The target was a ROK family protein from Methanobacterium, possibly a single domain of it.

Target sequence: MITVSIITRRLKEGKTYEDFRKAWYHTVGFGTSSKLYTALNVNDPREIVVMGFVESKMEEFMEGLEIDVKERLENPLNDIIEPEIGRKFGMIISEDDFSDEGVIEYKEPSINGKETDINAVYNDIAQVAELISKASAKRDRLK

Starting nanobody (VHH), numbered sequentially along the chain: QVQLQESGGGLVQPGGSLRLSCAASGTPISTLALGWYRQAPGKERELVASIYVLGSTDYAESVEGRFTISRDNVKNTLYLQMNSLKPEDTAMYYCRDEMTGSWGQGTQVTVSS

Here is the predicted structure of the unmutated complex.
Amino acid sequence: MITVSIITRRLKEGKTYEDFRKAWYHTVGFGTSSKLYTALNVNDPREIVVMGFVESKMEEFMEGLEIDVKERLENPLNDIIEPEIGRKFGMIISEDDFSDEGVIEYKEPSINGKETDINAVYNDIAQVAELISKASAKRDRLK
Amino acid sequence: QVQLQESGGGLVQPGGSLRLSCAASGTPISTLALGWYRQAPGKERELVASIYVLGSTDYAESVEGRFTISRDNVKNTLYLQMNSLKPEDTAMYYCRDEMTGSWGQGTQVTVSS
Repeated sequence: MITVSIITRRLKEGKTYEDFRKAWYHTVGFGTSSKLYTALNVNDPREIVVMGFVESKMEEFMEGLEIDVKERLENPLNDIIEPEIGRKFGMIISEDDFSDEGVIEYKEPSINGKETDINAVYNDIAQVAELISKASAKRDRLK
Repeated sequence: QVQLQESGGGLVQPGGSLRLSCAASGTPISTLALGWYRQAPGKERELVASIYVLGSTDYAESVEGRFTISRDNVKNTLYLQMNSLKPEDTAMYYCRDEMTGSWGQGTQVTVSS
């Protein structure tokens, strides 16, 4: 399965992206396909948007969440960012490439050329939500 | 997004019982991970209990066996059943959305000795 995270954080006044990056950068890798994109909000450059794409089985996803929780507890961001954190999470159901010129032919939802089993996604989504919510609660409990 | 409103606090004698409610609006409670937290005067806010999306629960050691977290998906309401209350349970009680960090406004529980 492929999960997506979209985490928005706002720099405290006087802090920079470099301050954030040094504190945020992971010291332990996840051991699974994990690609992250970091962006600045063009309408509010103090807002940092981190988009993470993780390809894993459910067990590997659980282990990755434990690594991420530990990283944040050991390397806290509270002196660099405002306390309000935006969080959205999803399961990827389709990859679509519109880069070619010309007429686009409709295709059913697919990932890496394989048609997506939507029912399998719905069966897993509640468990993914459970795991993410536990991890989020742990990161927010500072004691 | 989700709006949380606590109620049901009050004054109770040691050994008594009380049920707190947290009404959720804006989102079905069945999709939320929610927790009860408390803050006594001069103390830091602490976890009391959490219930997650699939219904698993966590309890603070100090309340386990005495308090029960539950939810009613029809009434869209989170509950904390508090039994065998002690003076040490005196605090402001808050519900929280564990995903977003949003807090309710709190309800006071006072256990008079």

All structures and binding effects described here were predicted by computation, not measured.

## Step 1: E98L

The CDR3 mutation E98L was predicted to strengthen binding and became the current lead. Glu98 had rested against target Ala137 and formed a salt bridge with Arg141. Leucine instead packed against target Ser133 and made a backbone hydrogen bond to Ser136.

The surroundings also shifted. Framework Tyr37 engaged target Asp140 and Leu47 reached target Ala137, while binder Ser50 and Tyr52 lost their hydrogen bonds to Arg141, and Leu54 left target Ala126. A nonpolar side chain may have suited this helix face better, although the rearrangement could also have contributed.

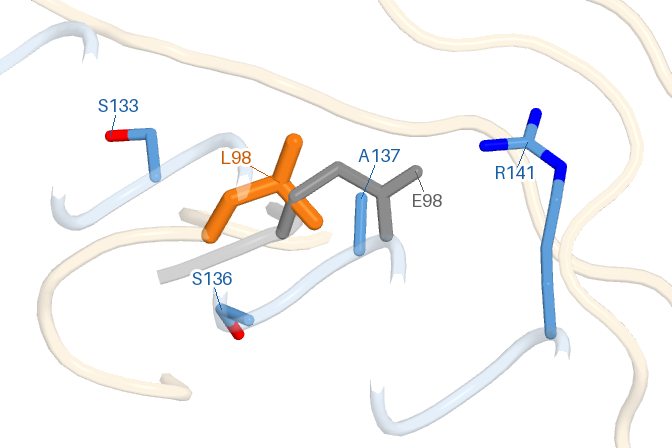
E98L near target Ser133, Ser136, Ala137 and Arg141, with the old side chain gray, the new one orange and target residues blue. Here and below, any dashes link polar atoms that lie close in one sampled model; the text counts only contacts that most of the models share.

## Step 2: Y52F

Predicted binding improved with Y52F in CDR2, and the mutation was kept. Both rings lay against target Glu130, Ser133, Lys134 and Ala137. Target Arg141 gained a salt bridge with binder Asp58 and a backbone hydrogen bond with Leu47. The tyrosine hydroxyl had already lost its target partner, so removing it may have spared the cost of burying an unpaired polar group.

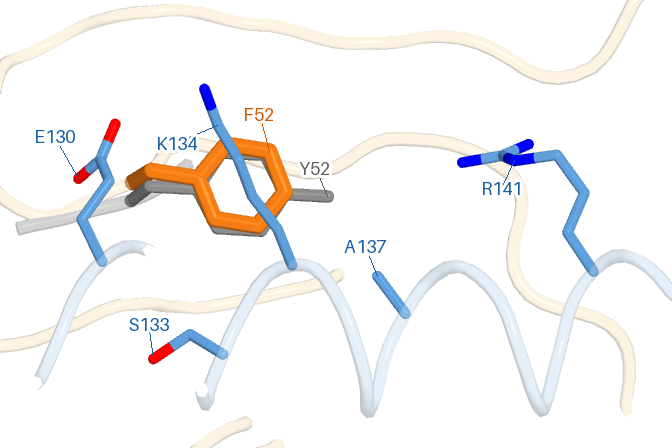
Y52F with target Glu130, Ser133, Lys134, Ala137 and Arg141.

## Step 3: V53M

V53M, in CDR2, was inferior to the current lead by the score. Methionine reached target Ala129 but gave up the backbone hydrogen bond that Val53 made to Glu130. The longer, more flexible side chain may have nudged the loop out of position, and valine was retained.

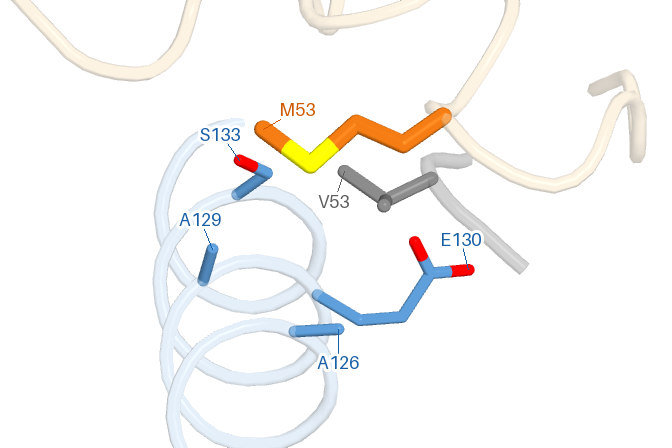
V53M beside target Ala126, Ala129, Glu130 and Ser133.

## Step 4: L98Q

The L98Q variant was predicted to bind worse and was dropped. Glutamine preserved the backbone hydrogen bond to target Ser136 but lost the packing against Ser133. This suggested that leucine's nonpolar side chain contributed something beyond the main-chain contact.

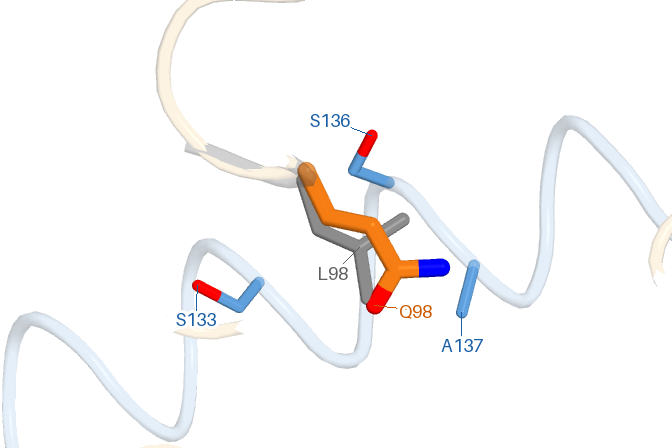
L98Q with target Ser133, Ser136 and Ala137.

## Step 5: V53T

V53T reduced predicted binding, so Val53 stayed. Where valine had made a backbone hydrogen bond to target Glu130, threonine bonded to the backbone of Ala126 and Glu130 and touched Ala129. The added contacts did not explain the result. The two residues are similar in shape, so the cost of stripping water from the hydroxyl was one possible cause.

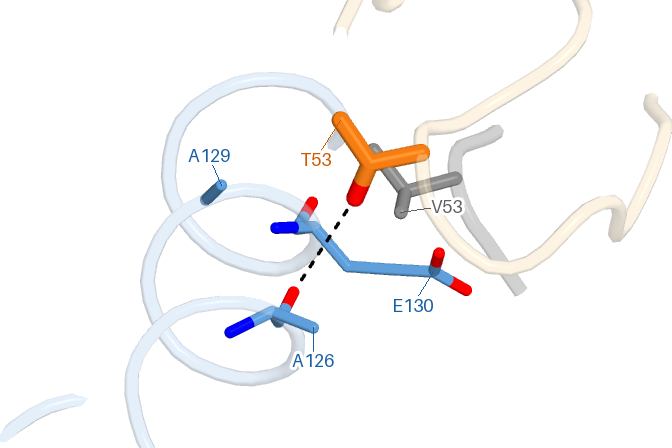
V53T near target Ala126, Ala129 and Glu130.

## Step 6: G101R

G101R in CDR3 was predicted to weaken binding and was not kept. Glycine had only grazed target Arg87. Arginine formed a salt bridge with target Asp140, but also brought its positive charge near Arg87 and Arg139. Binder Arg96 lost its own bridge to Asp140 and its proximity to Arg87, and Met99 came off target Ala129. The new arginine appeared to compete for an acid that already had a partner.

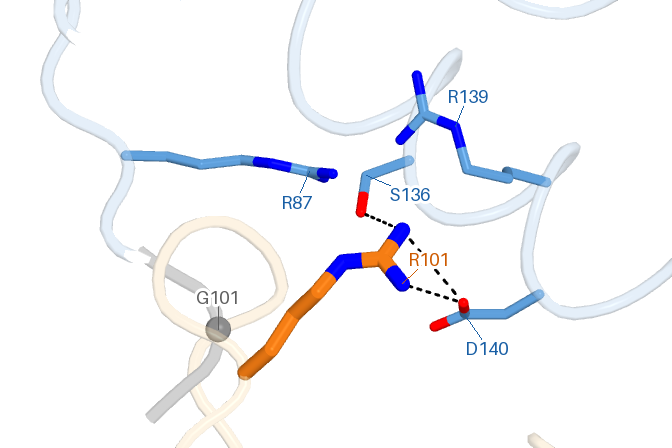
G101R among target Arg87, Ser136, Arg139 and Asp140.

## Step 7: A33G

By the score, A33G in CDR1 was superior, and it joined the current lead. Alanine and glycine each made only marginal contact with target Ser133. The difference appeared at binder Val53, which now packed against target Ala129 and Glu130. Removing the methyl group may have let CDR2 settle closer to the helix.

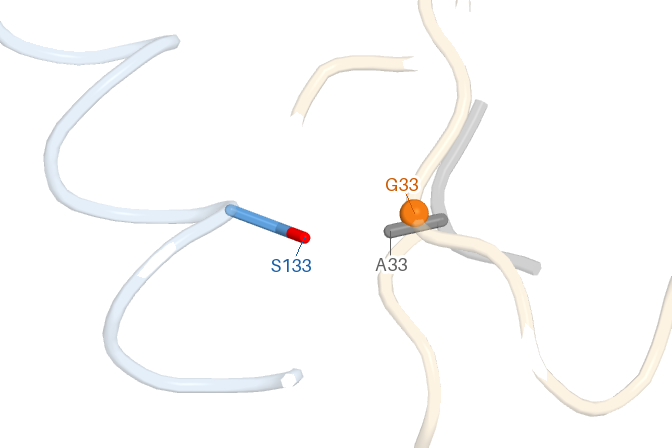
A33G next to target Ser133.

## Step 8: L54W

With L54W in CDR2, the nanobody was predicted to bind worse, and the mutation was set aside. Tryptophan kept leucine's packing and backbone hydrogen bond with target Glu130 and added contact with Gln127. These contacts offered no clear explanation, though the bulky indole may have been awkward to accommodate.

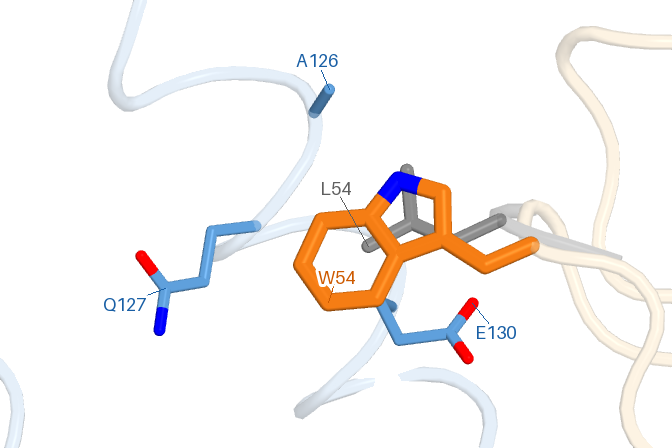
L54W with target Ala126, Gln127 and Glu130.

## Step 9: T100K

Predicted binding was reduced by T100K in CDR3, leaving the current lead as it was. Threonine had brushed target Ile85 and Arg87, and lysine brushed only Arg87. Little changed in the contacts, but a positive charge near that arginine may have been unfavorable.

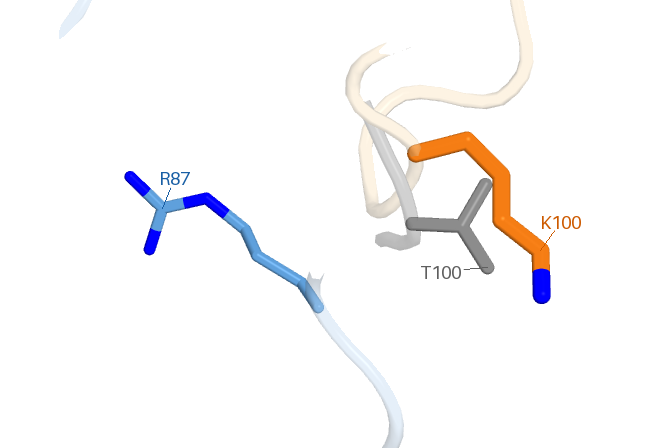
T100K beside target Arg87.

## Step 10: G33L+M99L

G33L+M99L was far inferior by the score and was discarded. In the current lead, Gly33 lay just within reach of target Ser133, and Met99 in CDR3 covered a nonpolar patch formed by target Phe89, Ala129 and Ile132. The variant could not be placed reliably on the target. Crowding at position 33 and a poorer fit of branched leucine at 99 were both plausible, but their effects could not be separated.

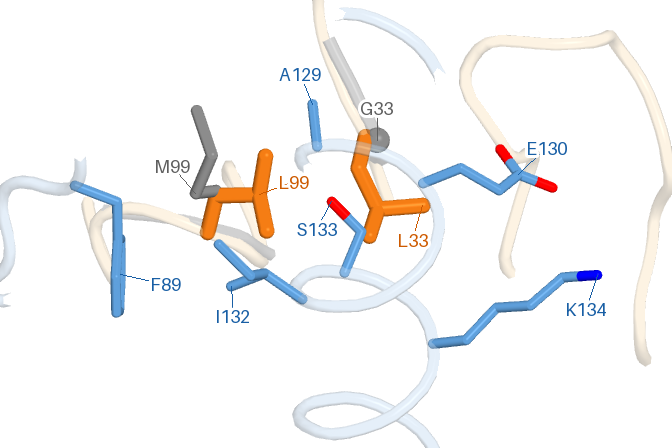
G33L+M99L laid onto the earlier design's pose, with target Phe89, Ala129, Ile132 and Ser133 among the residues drawn.

## Step 11: L54F+D58E

The CDR2 pair L54F+D58E was predicted to strengthen binding, and both mutations were carried forward. Phe54 kept the packing and backbone hydrogen bond with target Glu130 and extended across Ala126 and Gln127. Glu58 maintained the salt bridge to target Arg141, while binder Leu47 lost its contacts with that arginine. The gain could have come from the ring's wider coverage, the acid's longer reach, or both.

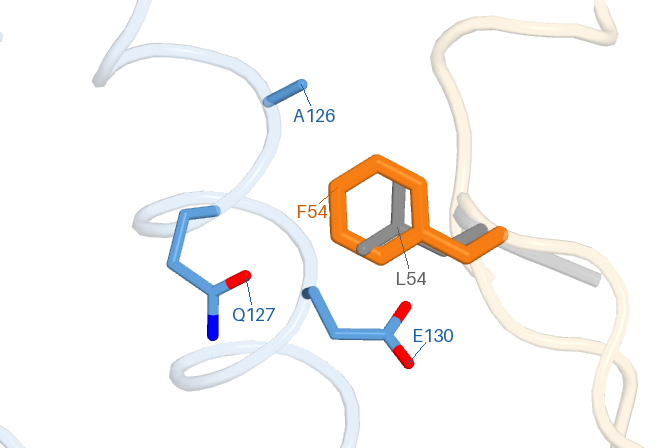
L54F against target Ala126, Gln127 and Glu130.

## Step 12: L98R

L98R sharply reduced predicted binding and was rejected. Leucine had packed against target Ser133 and made a backbone hydrogen bond to Ser136, whereas the arginine variant yielded no dependable model of the complex. A long, charged side chain was probably hard to fit so close to the helix.

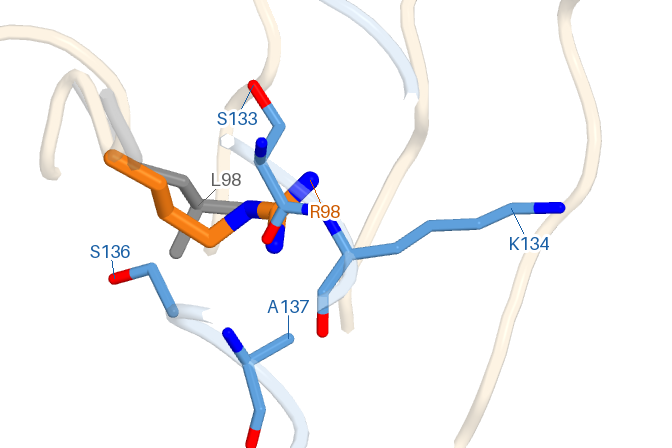
L98R superimposed on the earlier design's pose, with target Ser133, Lys134, Ser136 and Ala137.

## Step 13: F54I+T100E

The F54I+T100E variant was predicted to bind worse, and neither mutation was kept. Ile54 still touched target Glu130 but lost the backbone hydrogen bond and the ring's contacts with Ala126 and Gln127. Binder Val53 also stopped packing against Glu130. Unlike the loosely engaged threonine, Glu100 packed against target Arg87 and Lys88 and formed a salt bridge with the lysine. The CDR2 losses may have outweighed that bridge, but neither mutation was tested alone.

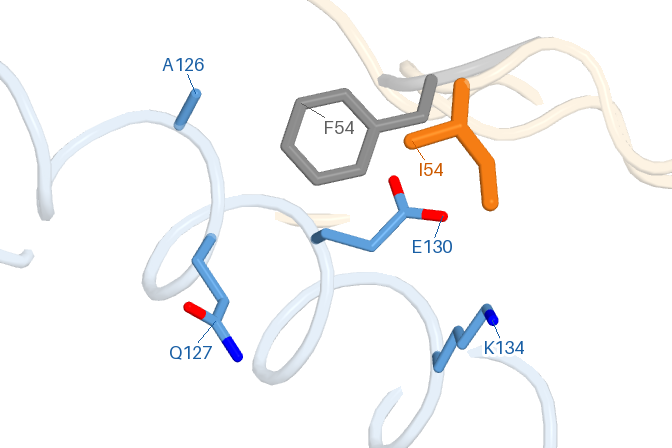
F54I near target Ala126, Gln127, Glu130 and Lys134.

## Step 14: R96S

R96S in CDR3 was inferior by the score, so arginine remained. Arg96 had formed a salt bridge with target Asp140 while lying near the like-charged Arg87. Serine made no lasting contact with the target. The bridge was apparently worth more than any relief from repulsion.

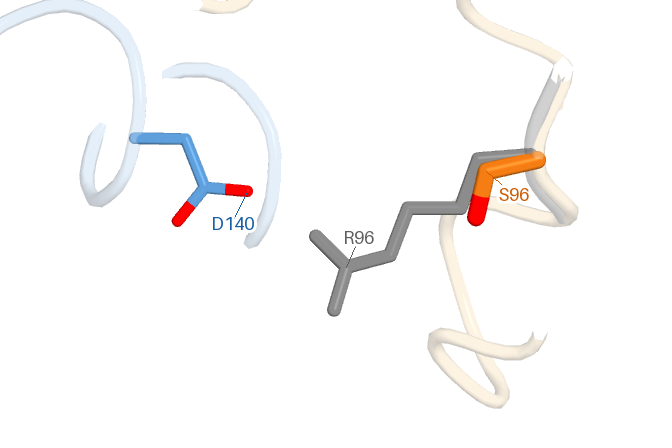
R96S with target Asp140.

## Step 15: L98S

L98S was predicted to weaken binding greatly and was dropped. No trustworthy bound arrangement emerged, so the fate of the contacts with target Ser133 and Ser136 was unknown. With glutamate, glutamine, arginine and serine all behind leucine, the position seemed to need nonpolar bulk.

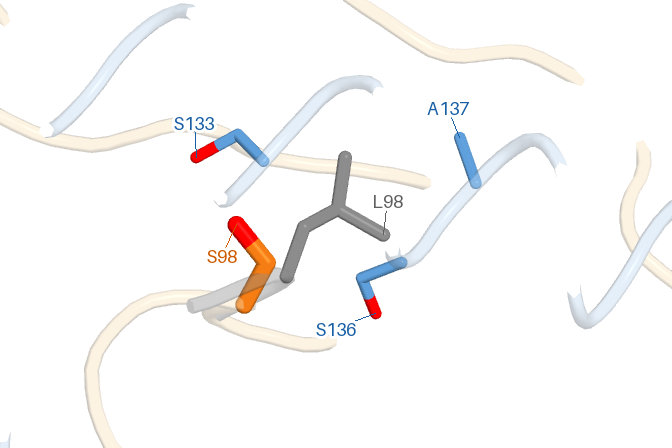
L98S placed on the earlier design's pose, beside target Ser133, Ser136 and Ala137.

## Step 16: G33H+T100E

Predicted binding was much reduced with G33H+T100E, and the current lead stood. His33 pressed against target Ala129, Glu130 and Ser133, where glycine had hardly made contact, and binder Val53 lost both its packing and its backbone hydrogen bond to Glu130. Glu100 again formed a salt bridge with target Lys88. Histidine seemed to have displaced Val53 from the helix, although T100E could have shared in the loss.

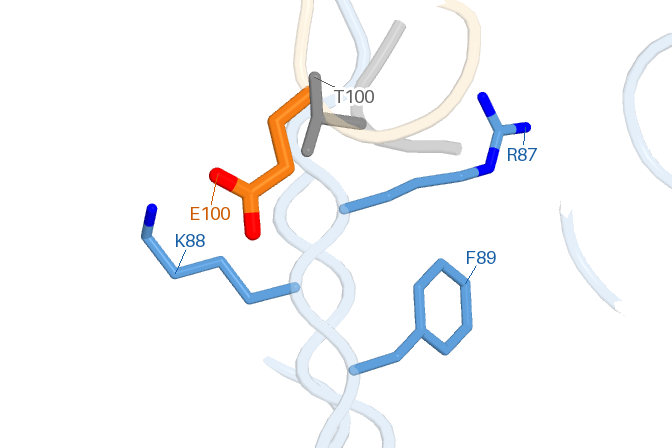
T100E with target Arg87, Lys88 and Phe89.

## Step 17: G33Q

The single mutant G33Q was predicted to bind far worse, and glycine was kept. Gly33 had only skimmed target Ser133, yet with glutamine there the nanobody could not be positioned with confidence. This isolated position 33 and supported the inference that it had little room for a side chain.

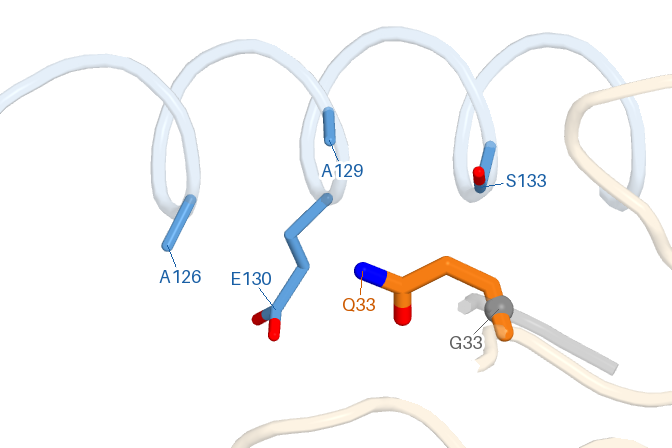
G33Q overlaid on the earlier design's pose, with target Ala126, Ala129, Glu130 and Ser133.

## Step 18: R96W

R96W was predicted to weaken binding and was not adopted. Tryptophan lost the salt bridge to target Asp140 and found no stable contact in its place. Since a small and a large neutral residue had both fallen short, arginine's charge was probably what mattered.

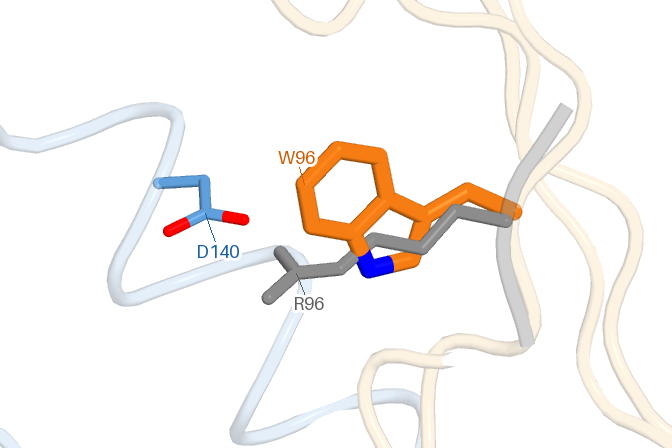
R96W near target Asp140.

## The final design

The best design was the lead from step 11, carrying A33G+Y52F+L54F+D58E+E98L. It was predicted to bind far better than the starting nanobody, and its interface was modelled with confidence.

Final sequence: QVQLQESGGGLVQPGGSLRLSCAASGTPISTLGLGWYRQAPGKERELVASIFVFGSTEYAESVEGRFTISRDNVKNTLYLQMNSLKPEDTAMYYCRDLMTGSWGQGTQVTVSS

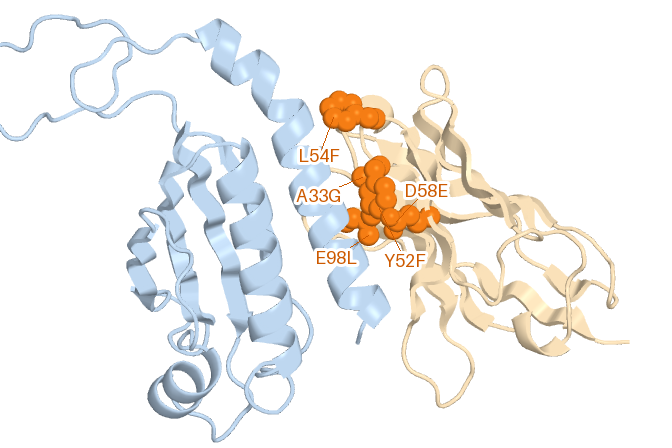
The whole final complex, with the target pale blue, the binder pale orange and side chains that differ from the start as orange spheres.

## What this target wants from a binder

The predictions favored nonpolar side chains along the target's helical face from Ala126 to Ala137. Binder Phe52 covered Ser133, Lys134 and Ala137, while Leu98 lay against Ser133. Compact Val53 and aromatic Phe54 combined packing with backbone hydrogen bonds to target Glu130, and Met99 covered target Phe89, Ala129 and Ile132. Farther along, the favored contacts were polar: binder Arg96 and Tyr37 with target Asp140, and an acid at binder position 58 with target Arg141. The individual contributions of Phe54, Glu58 and Met99 were never isolated.

In the binder, the predictions favored glycine at position 33, probably because it left room for Val53. They disfavored polar or charged residues at 98, methionine or threonine at 53, tryptophan at 54, loss of the charge at 96, and added positive charge at 100 or 101, near target Arg87. New contacts alone were a poor guide, especially when they came at the expense of existing ones.